# Minibinder variants against Cryptosporangium flavin reductase (NADH)

Target, flavin reductase (NADH) from Cryptosporangium: MTNTSADQVKSALARFATGVAVLSVRDGRPPDSAPPGPDVVDPDEDFDDPADDIAATLTAFMPVSLFPPIVAISADLTGYVAEVLQRRAHWGLSVLSSGQAALAGRFAAAGRPSARLLLAGEEHHRGPLTGALLLDRATATIECVTIDRRPVGDHLLVTASVVDVTAAGPKDPLVRYDRAYRGLTRRD

Starting minibinder: MSEEERERRRAEVEKFIEKYKRYRKKKLEKQLKEEGLSGEEAEELRKEEKEFLEVNAKILLSPVDQ

Computed backbone of the complex, before any changes:
């Protein structure tokens, strides 16, 4: 038996089943040239090459408020995703269905995630309000604008206003449980 | 942050809010037409959308109004 070690905490937290989403953030300028403050992107404006976007698998998502609609996400402060979220206020989430486990695995890999993988293998479009890349096959899409960023321990906690959603009708969700991707067992 | 930078940020957010309100209103009108809603029911939904947009606009402005 061990003390309350990091491994024990990780094992316990892995037992809390979650959905899975792909976070996408338009990052159309190099970080050193970005102006400080909220870079509000007009989706009708001429966009940079989609390869300048990032995309990453995310399970650290929480609905916070329904009225007004506010959500929170959490990203490791040492990762490229948190770095981009500190300078970009517009982003989107594509909520994955059970058939998208391979996609979730590709964007969960270590390193700097690139939206180029989204473009090469997946039908997508830009969100009309945020310009974020959204997956056409997702069971739902959520466009968000950051209203607060707060370091909490080793993660960046981001809260955001939900400015648009779409739903393609209910599909069986992709689930993350015990460090594995799962689907739901059909009942009757 | 400088007063000039704060004003620039506010202008950017206000520009987004105008686009956001236009998009949301257009989306609602499309939905009303597709669902065949009119009269009092449609006006109630428009009023709810207007109130929602005003609340959300304040939240979107909160980082630059502080």
């Amino acid at each position: 038996m061990t003390n309350t070690s990091a491994d024990q905490v990780k094992s316990a937290l892995a037992r809390f089943a979650t959905g899975v989403a792909v976070l996408s953030v338009r990052d159309g300028r190099p970080p050193d040239s970005a102006p400080p403050g909220p870079d509000v992107v007009d989706p009708d404006e001429d966009f940079d090459d989609p390869a300048d976007d990032i995309a990453a698998t995310l399970t650290a998502f929480m609905p916070v408020s329904l009225f007004p609609p506010i959500v929170a996400i959490s990203a490791d402060l040492t990762g490229y995703v948190a770095e981009v979220l500190q300078r970009r206020a517009h982003w989107g989430l594509s909520v994955l269905s059970s058939g998208q486990a391979a996609l979730a695995g590709r964007f969960a890999a270590a390193g700097r995630p690139s939206a180029r993988l989204l473009l090469a293998g997946e039908e997508h479009h830009r969100g009309p309000l945020t310009g974020a890349l959204l997956l056409d096959r997702a069971t739902a899409t959520i466009e968000c604008v950051t209203i607060d960023r707060r370091p909490v321990g080793d993660h960046l906690l981001v809260t955001a206003s939900v400015v648009d959603v779409t739903a393609a009708g209910p599909k069986d969700p992709l689930v993350r449980y015990d460090r594995a991707y799962r689907g739901l067992t059909r009942r009757d | 942050m400088s007063e000039e930078e704060r004003e620039r940020r506010r202008a950017e957010v206000e520009k987004f809010i105008e686009k956001y309100k236009r998009y949301r209103k257009k989306k609602l009108e499309k939905q009303l037409k597709e669902e065949g809603l009119s009269g009092e029911e449609a006006e109630e939904l428009r009023k709810e959308e207007k109130e929602f947009l005003e609340v959300n606009a304040k939240i979107l402005l909160s980082p630059v109004d502080q």

All structures and changes in binding described here were computed, not measured.

## 1. F52M + N56Y

On the binder's second helix, Phe52 rested against target Pro69 and Asn56 hydrogen-bonded to target Ser161. In the prediction, this variant behaved as a severely compromised binder. It could not be placed reliably on the target. Tyrosine may be too bulky for the asparagine's polar site, though the loss of the Phe52 ring could also have mattered.

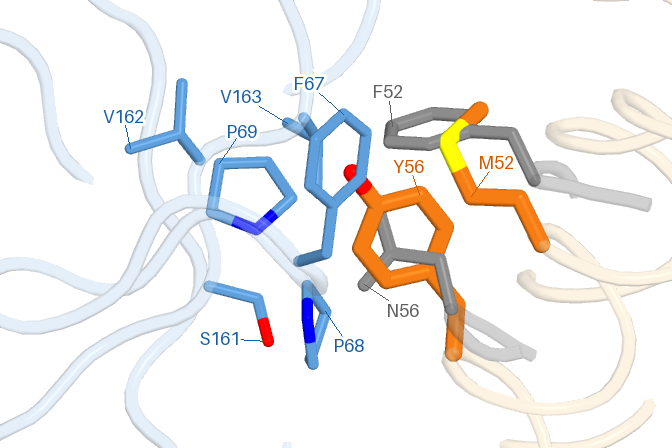
N56Y and F52M near target Pro69 and Ser161, with old side chains gray, new ones orange and target residues blue. These views use one predicted model apiece and draw its polar contacts as dashes; the discussion ignores those that don't recur across predictions.

## 2. R9E + K30R + P63A

Arg9 and Lys30, on the first helix, had no stable target contacts, while Pro63, on the second, touched target Ile147. The changes appeared to have essentially no effect on predicted binding. Glu9 and Arg30 stayed unengaged and Ala63 kept the Ile147 contact, suggesting that the proline ring was dispensable. The starting design remained the running best.

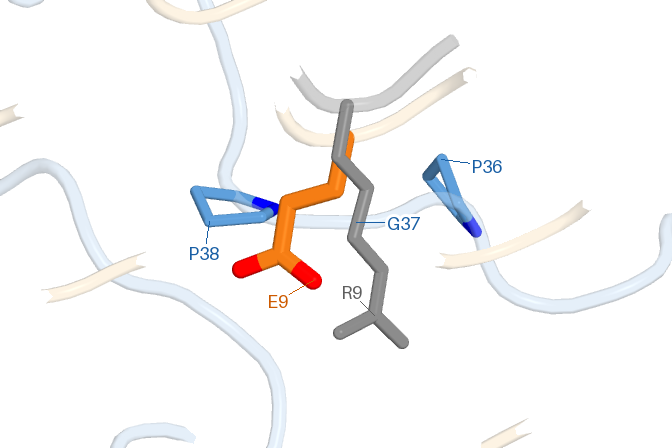
R9E beside target Pro36, Gly37 and Pro38.

## 3. E5G + Y23D

Glu5 had no lasting target contact. Tyr23, further along the first helix, lay against target Pro128, Leu129 and Asp164, and hydrogen-bonded to that aspartate. Once these changes were made, the modelled interaction was badly undermined, with no trustworthy bound structure. Y23D was the likelier cause, since it removed a ring and put negative charge near Asp164, but glycine may also have loosened the helix.

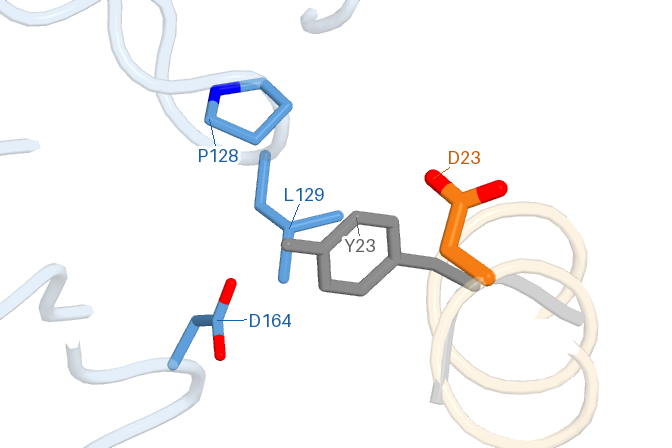
Y23D with target Pro128, Leu129 and Asp164.

## 4. E5Y + K27R + N56R

Binder Lys27 formed a salt bridge with target Asp164 and a hydrogen bond to the Val165 backbone. Asn56 bonded to target Ser161, and Glu5 was free. Predicted binding was sharply down, and the placement was uncertain. K27R kept the charge, so a second large residue at 56 was a plausible culprit, though it was not tested alone.

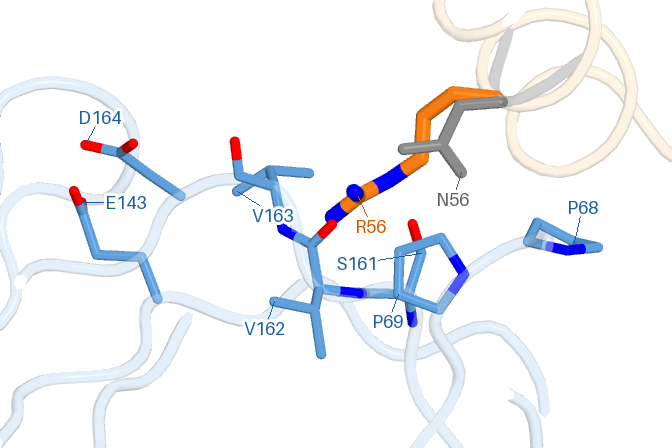
N56R, overlaid on the earlier design's pose, near target Ser161, Val162 and Val163.

## 5. F16M + K19R

On the first helix, Phe16 sat among target His90, Leu129, Val145 and Val163. Lys19 paired with target Asp42 and Asp44 and touched Pro43. The variant was computed to be a far poorer binder, with no dependable docking arrangement. Flexible methionine may fill this largely nonpolar pocket less well than a flat ring, although arginine's larger head could have contributed.

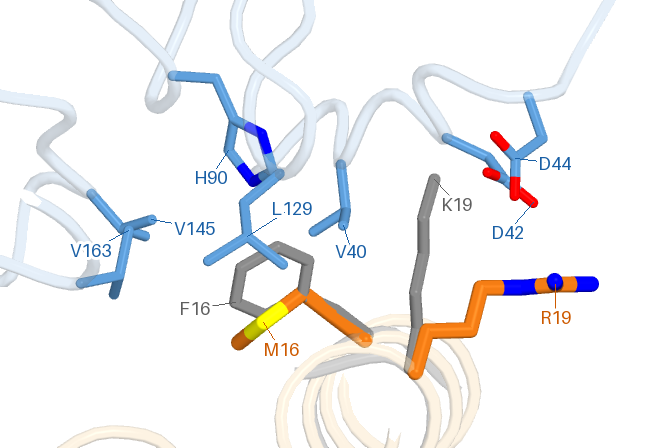
F16M and K19R, overlaid on the earlier design's pose, with target Asp42, Asp44, His90, Leu129, Val145 and Val163.

## 6. E12L + V55A

Glu12, on the first helix, only grazed target Pro38 and Val40, while Val55, on the second, touched target Pro68. The pair appeared to improve predicted binding and became the running best.

Leu12 settled against target Val40 and Asp42, and Ala55 against Phe67. Binder Lys15 gained a salt bridge to Asp42 and contact with Pro43, and Phe52 reached Phe67, although Tyr20 lost target Leu129. Leucine probably suited this loop by covering a valine while removing negative charge near an aspartate, but alanine's share could not be separated.

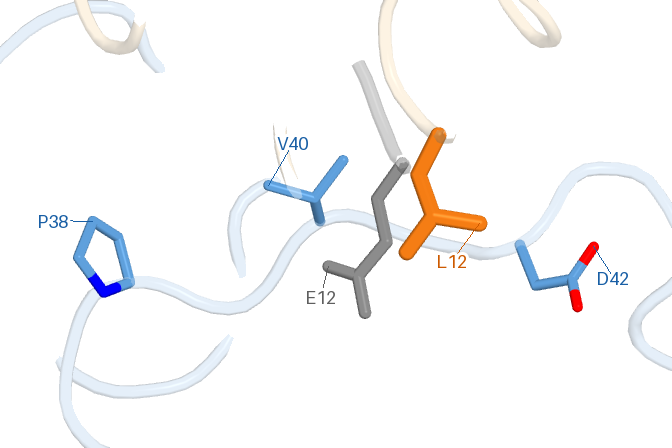
E12L against target Pro38, Val40 and Asp42.

## 7. L12E + A55V + P63V

This variant reversed the previous changes and replaced Pro63. Binder Leu12 had touched target Val40 and Asp42, Ala55 Phe67, and Pro63 Ile147. With these changes, the predicted interaction was weakened.

Glu12 again only skimmed the loop, and binder Lys15 lost Asp42 and Pro43. Val55 met target Phe67 and Pro68, and Val63 kept Ile147. With packing retained at 55 and 63, the poorer grip around position 12 seemed the likeliest explanation.

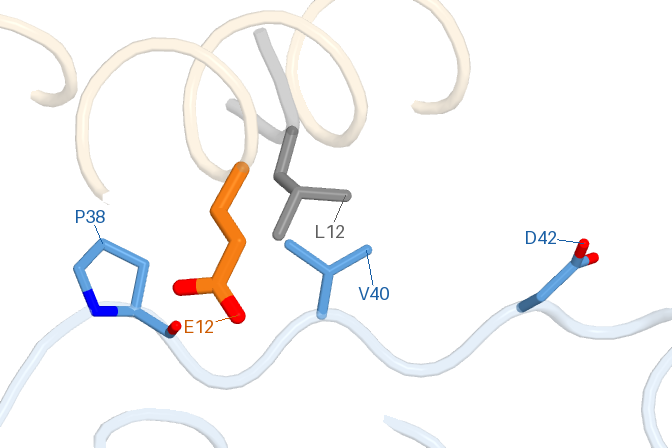
L12E beside target Pro38, Val40 and Asp42.

## 8. R9V + F16Y

In the running best, Arg9 lay along target Gly37 and Pro38 and hydrogen-bonded to the Gly37 backbone. Phe16 occupied the target pocket around Val145 and Val163. Computed binding fell steeply, and no credible complex emerged. Valine's side chain could not supply the hydrogen bond, and tyrosine brought a hydroxyl to a mostly nonpolar site. Either could have been costly.

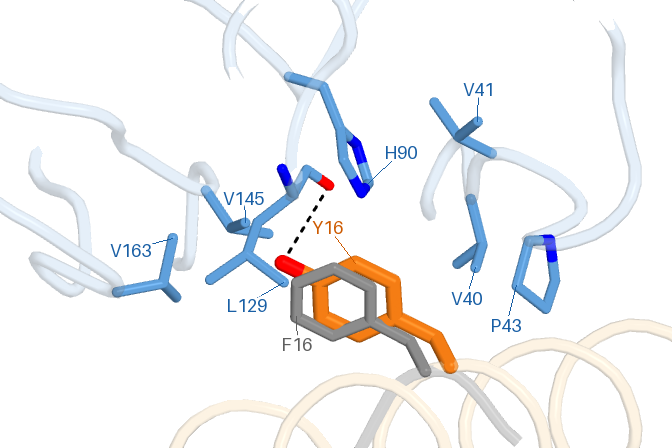
F16Y among target His90, Leu129, Val145 and Val163.

## 9. R9H + F16Y + A55G

Binder Arg9 and Phe16 held the same contacts, and Ala55 touched target Phe67. This variant was modelled as a heavily compromised binder, again without a reliable placement. The shared F16Y drew suspicion, but both variants also removed Arg9. Glycine additionally gave up the methyl group facing Phe67 and may have destabilized the second helix.

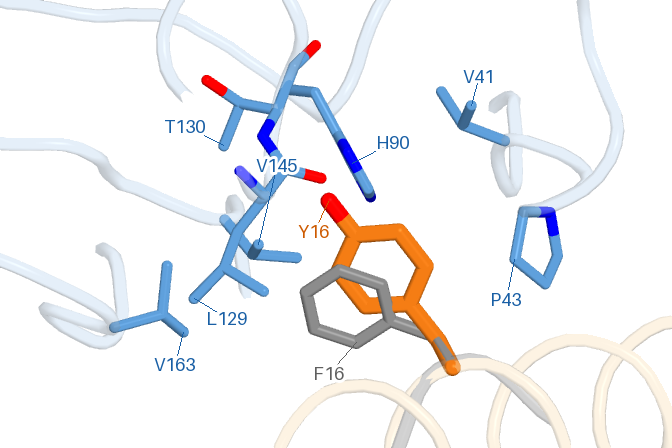
F16Y, overlaid on the earlier design's pose, near target His90, Leu129, Val145 and Val163.

## 10. Y23I + K27N

Binder Tyr23 lay against target Pro128 and Leu129 and hydrogen-bonded to Asp164, which also formed a salt bridge with binder Lys27. The changes appeared to impair predicted binding greatly.

Ile23 retained only Leu129, and Asn27 made no stable contact. Isoleucine has no hydroxyl, and asparagine lacks lysine's reach and charge, so neither engaged Asp164. That double loss probably accounted for much of the decline.

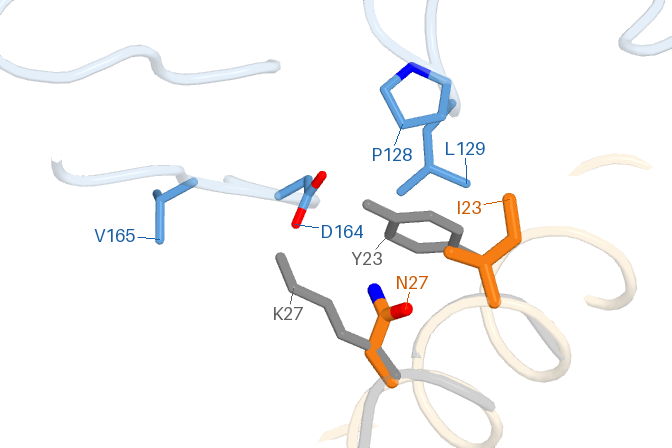
Y23I and K27N with target Pro128, Leu129, Asp164 and Val165.

## 11. Y20L + P63A

Tyr20, on the first helix, touched target Val163, and Pro63 touched target Ile147. Once both were replaced, the modelled interaction was strengthened, and this variant became the running best.

Leu20 contacted both Leu129 and Val163, while Ala63 kept Ile147. Binder Phe52 gained target Val163 and lost Phe67. Since P63A had been part of a neutral variant earlier, Y20L was the likelier contributor, perhaps because leucine fitted between two aliphatic side chains better than a broad ring.

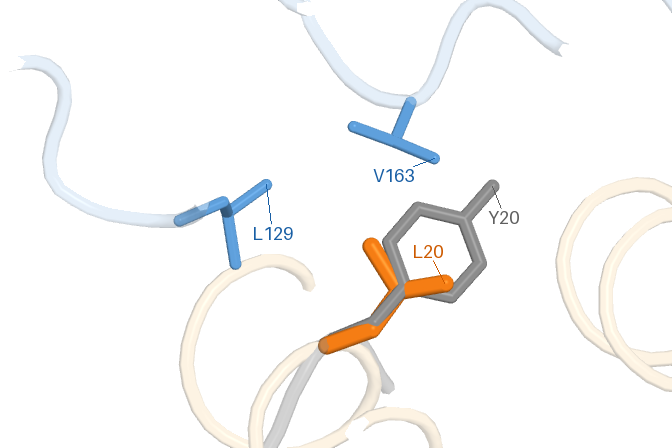
Y20L with target Leu129 and Val163.

## 12. F52Y + Q66T

Binder Phe52 touched target Pro69 and Val163, and Gln66, in the C-terminal tail, touched target Asp148. Predicted binding was flat, so the running best stood. Tyr52 kept Pro69 but not Val163, and Thr66 had no lasting partner. The lost contacts apparently mattered little, and the site by Pro69 seemed to accept either aromatic ring.

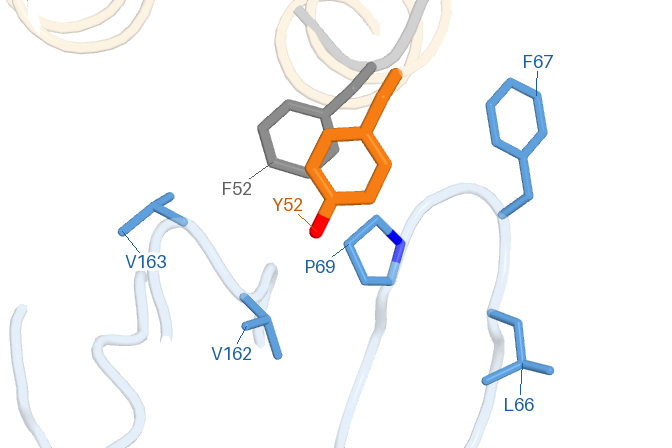
F52Y near target Phe67, Pro69 and Val163.

## 13. L20E + L60M

Binder Leu20 covered target Leu129 and Val163, while Leu60, on the second helix, met target Val145. The variant was predicted to be a much weaker binder, and its position on the target was unresolved. Placing a carboxylate against nonpolar side chains was probably the larger penalty, though the milder L60M could not be cleared.

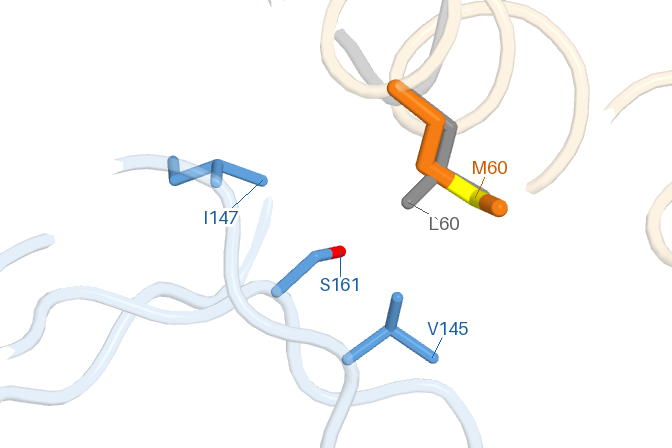
L60M, overlaid on the earlier design's pose, near target Val145, Ile147 and Ser161.

## 14. L12F + L60V

Binder Leu12 touched target Val40 and Asp42, and Leu60 touched Val145. These changes appeared to impair modelled binding.

Phe12 kept those loop contacts and added target Ala34 and Pro35, while binder Glu5 and Arg8 reached Pro36 and Pro35, respectively. The shorter Val60, however, only brushed target Val145, Ile147 and Ser161. Extra loop contact may have failed to offset looser packing on the strands, or the larger ring may itself have fitted poorly.

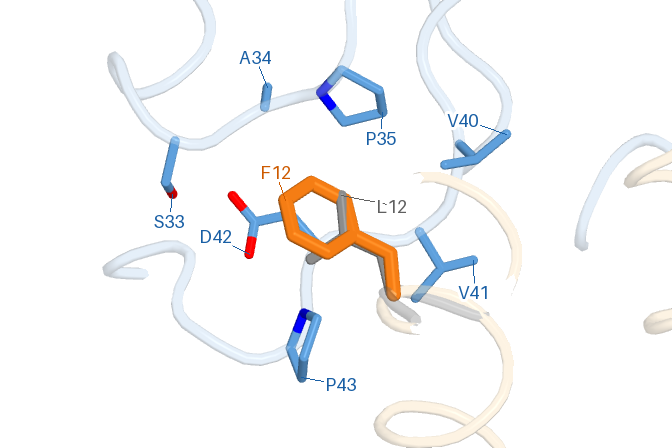
L12F with target Ala34, Pro35, Val40 and Asp42.

## 15. E51D + I59L + Q66N

On the second helix, Glu51 scarcely reached target Phe67, while Ile59 lay against target Pro68, Ile70 and Ile147. Gln66 touched target Asp148. With these changes made, the predicted interaction was strengthened, giving a new running best.

Asp51 rested on Phe67, Leu59 kept the isoleucine's partners and added Ser161, and Asn66 hydrogen-bonded to the Ile147 backbone. All three kept their chemical character, so the gain probably came from a closer fit, with no single change isolated.

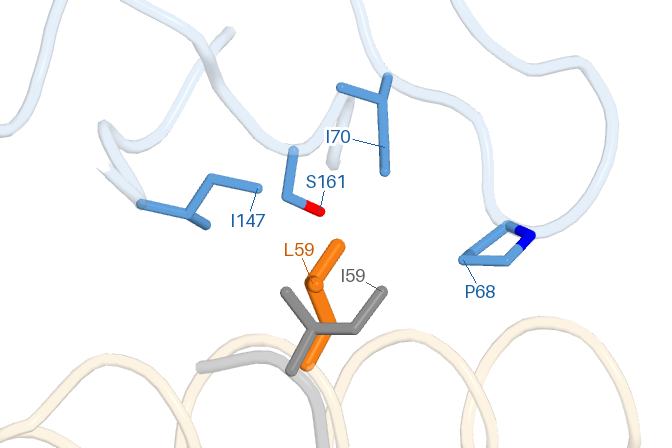
I59L among target Pro68, Ile70, Ile147 and Ser161.

## 16. F16Y + K27I

Binder Phe16 sat among target His90, Leu129, Val145 and Val163, while Lys27 engaged target Asp164 and the Val165 backbone. Predicted binding was down, and the running best was kept.

Tyr16 retained His90 and Val145, gained Val41 and Pro43, and hydrogen-bonded to the Leu129 backbone, but lost Val163. Ile27 made no stable contact, and binder Lys15 lost its salt bridge to target Asp42. Tyrosine could therefore be accommodated, though seemingly by shifting within the pocket. Its cost could not be separated from that of losing Lys27.

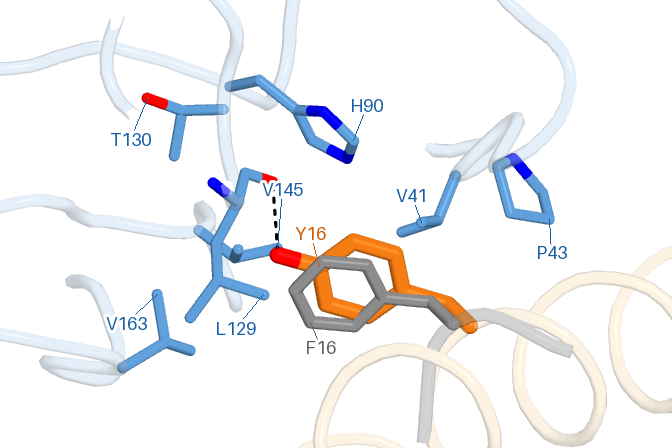
F16Y with target Val41, Pro43, His90, Leu129, Val145 and Val163.

## The best design and what the target favors

Variant 15 was the best overall, carrying E12L + Y20L + E51D + V55A + I59L + P63A + Q66N. It had a confidently modelled interface and was predicted to bind far better than the start.

Final sequence: MSEEERERRRALVEKFIEKLKRYRKKKLEKQLKEEGLSGEEAEELRKEEKDFLEANAKLLLSAVDN

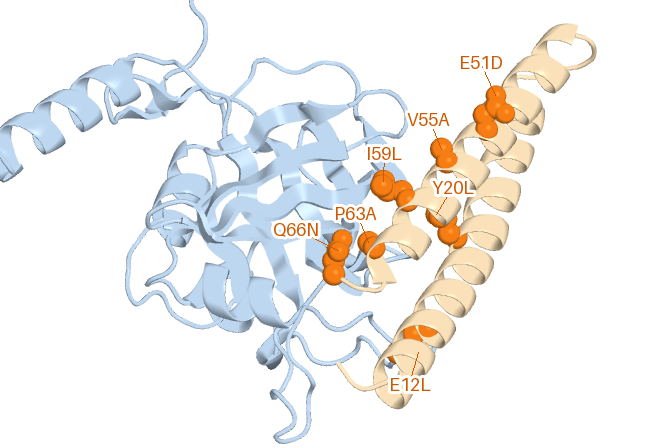
The final complex, with the target pale blue, the binder pale orange and side chains that differ from the start as orange spheres.

The predictions favored a nonpolar center over target Leu129, Val145, Ile147 and Val163, supplied by binder Phe16, Leu20, Leu59 and Leu60, with alanine sufficient at 63. Beside target Phe67 and Pro69, they favored a small residue at binder position 55 and an aromatic ring at 52.

Around that center, the models favored binder Tyr23, Arg24 and Lys27 engaging target Asp164, and a compact, polar Asn56 bonding to Ser161. Along the target's acidic loop, they favored binder Leu12 over Val40, Lys15 paired with Asp42 and Asp44, and Arg9 within reach of the backbone. Binder Asp51 and Asn66 added contacts at the edges.

Every variant combined changes, so the cautions remain inferences. The predictions argued against acidic residues at binder positions 12, 20 and 23, bulky residues at 56, replacing Phe16 or Leu60, and giving up the bonds to target Asp164.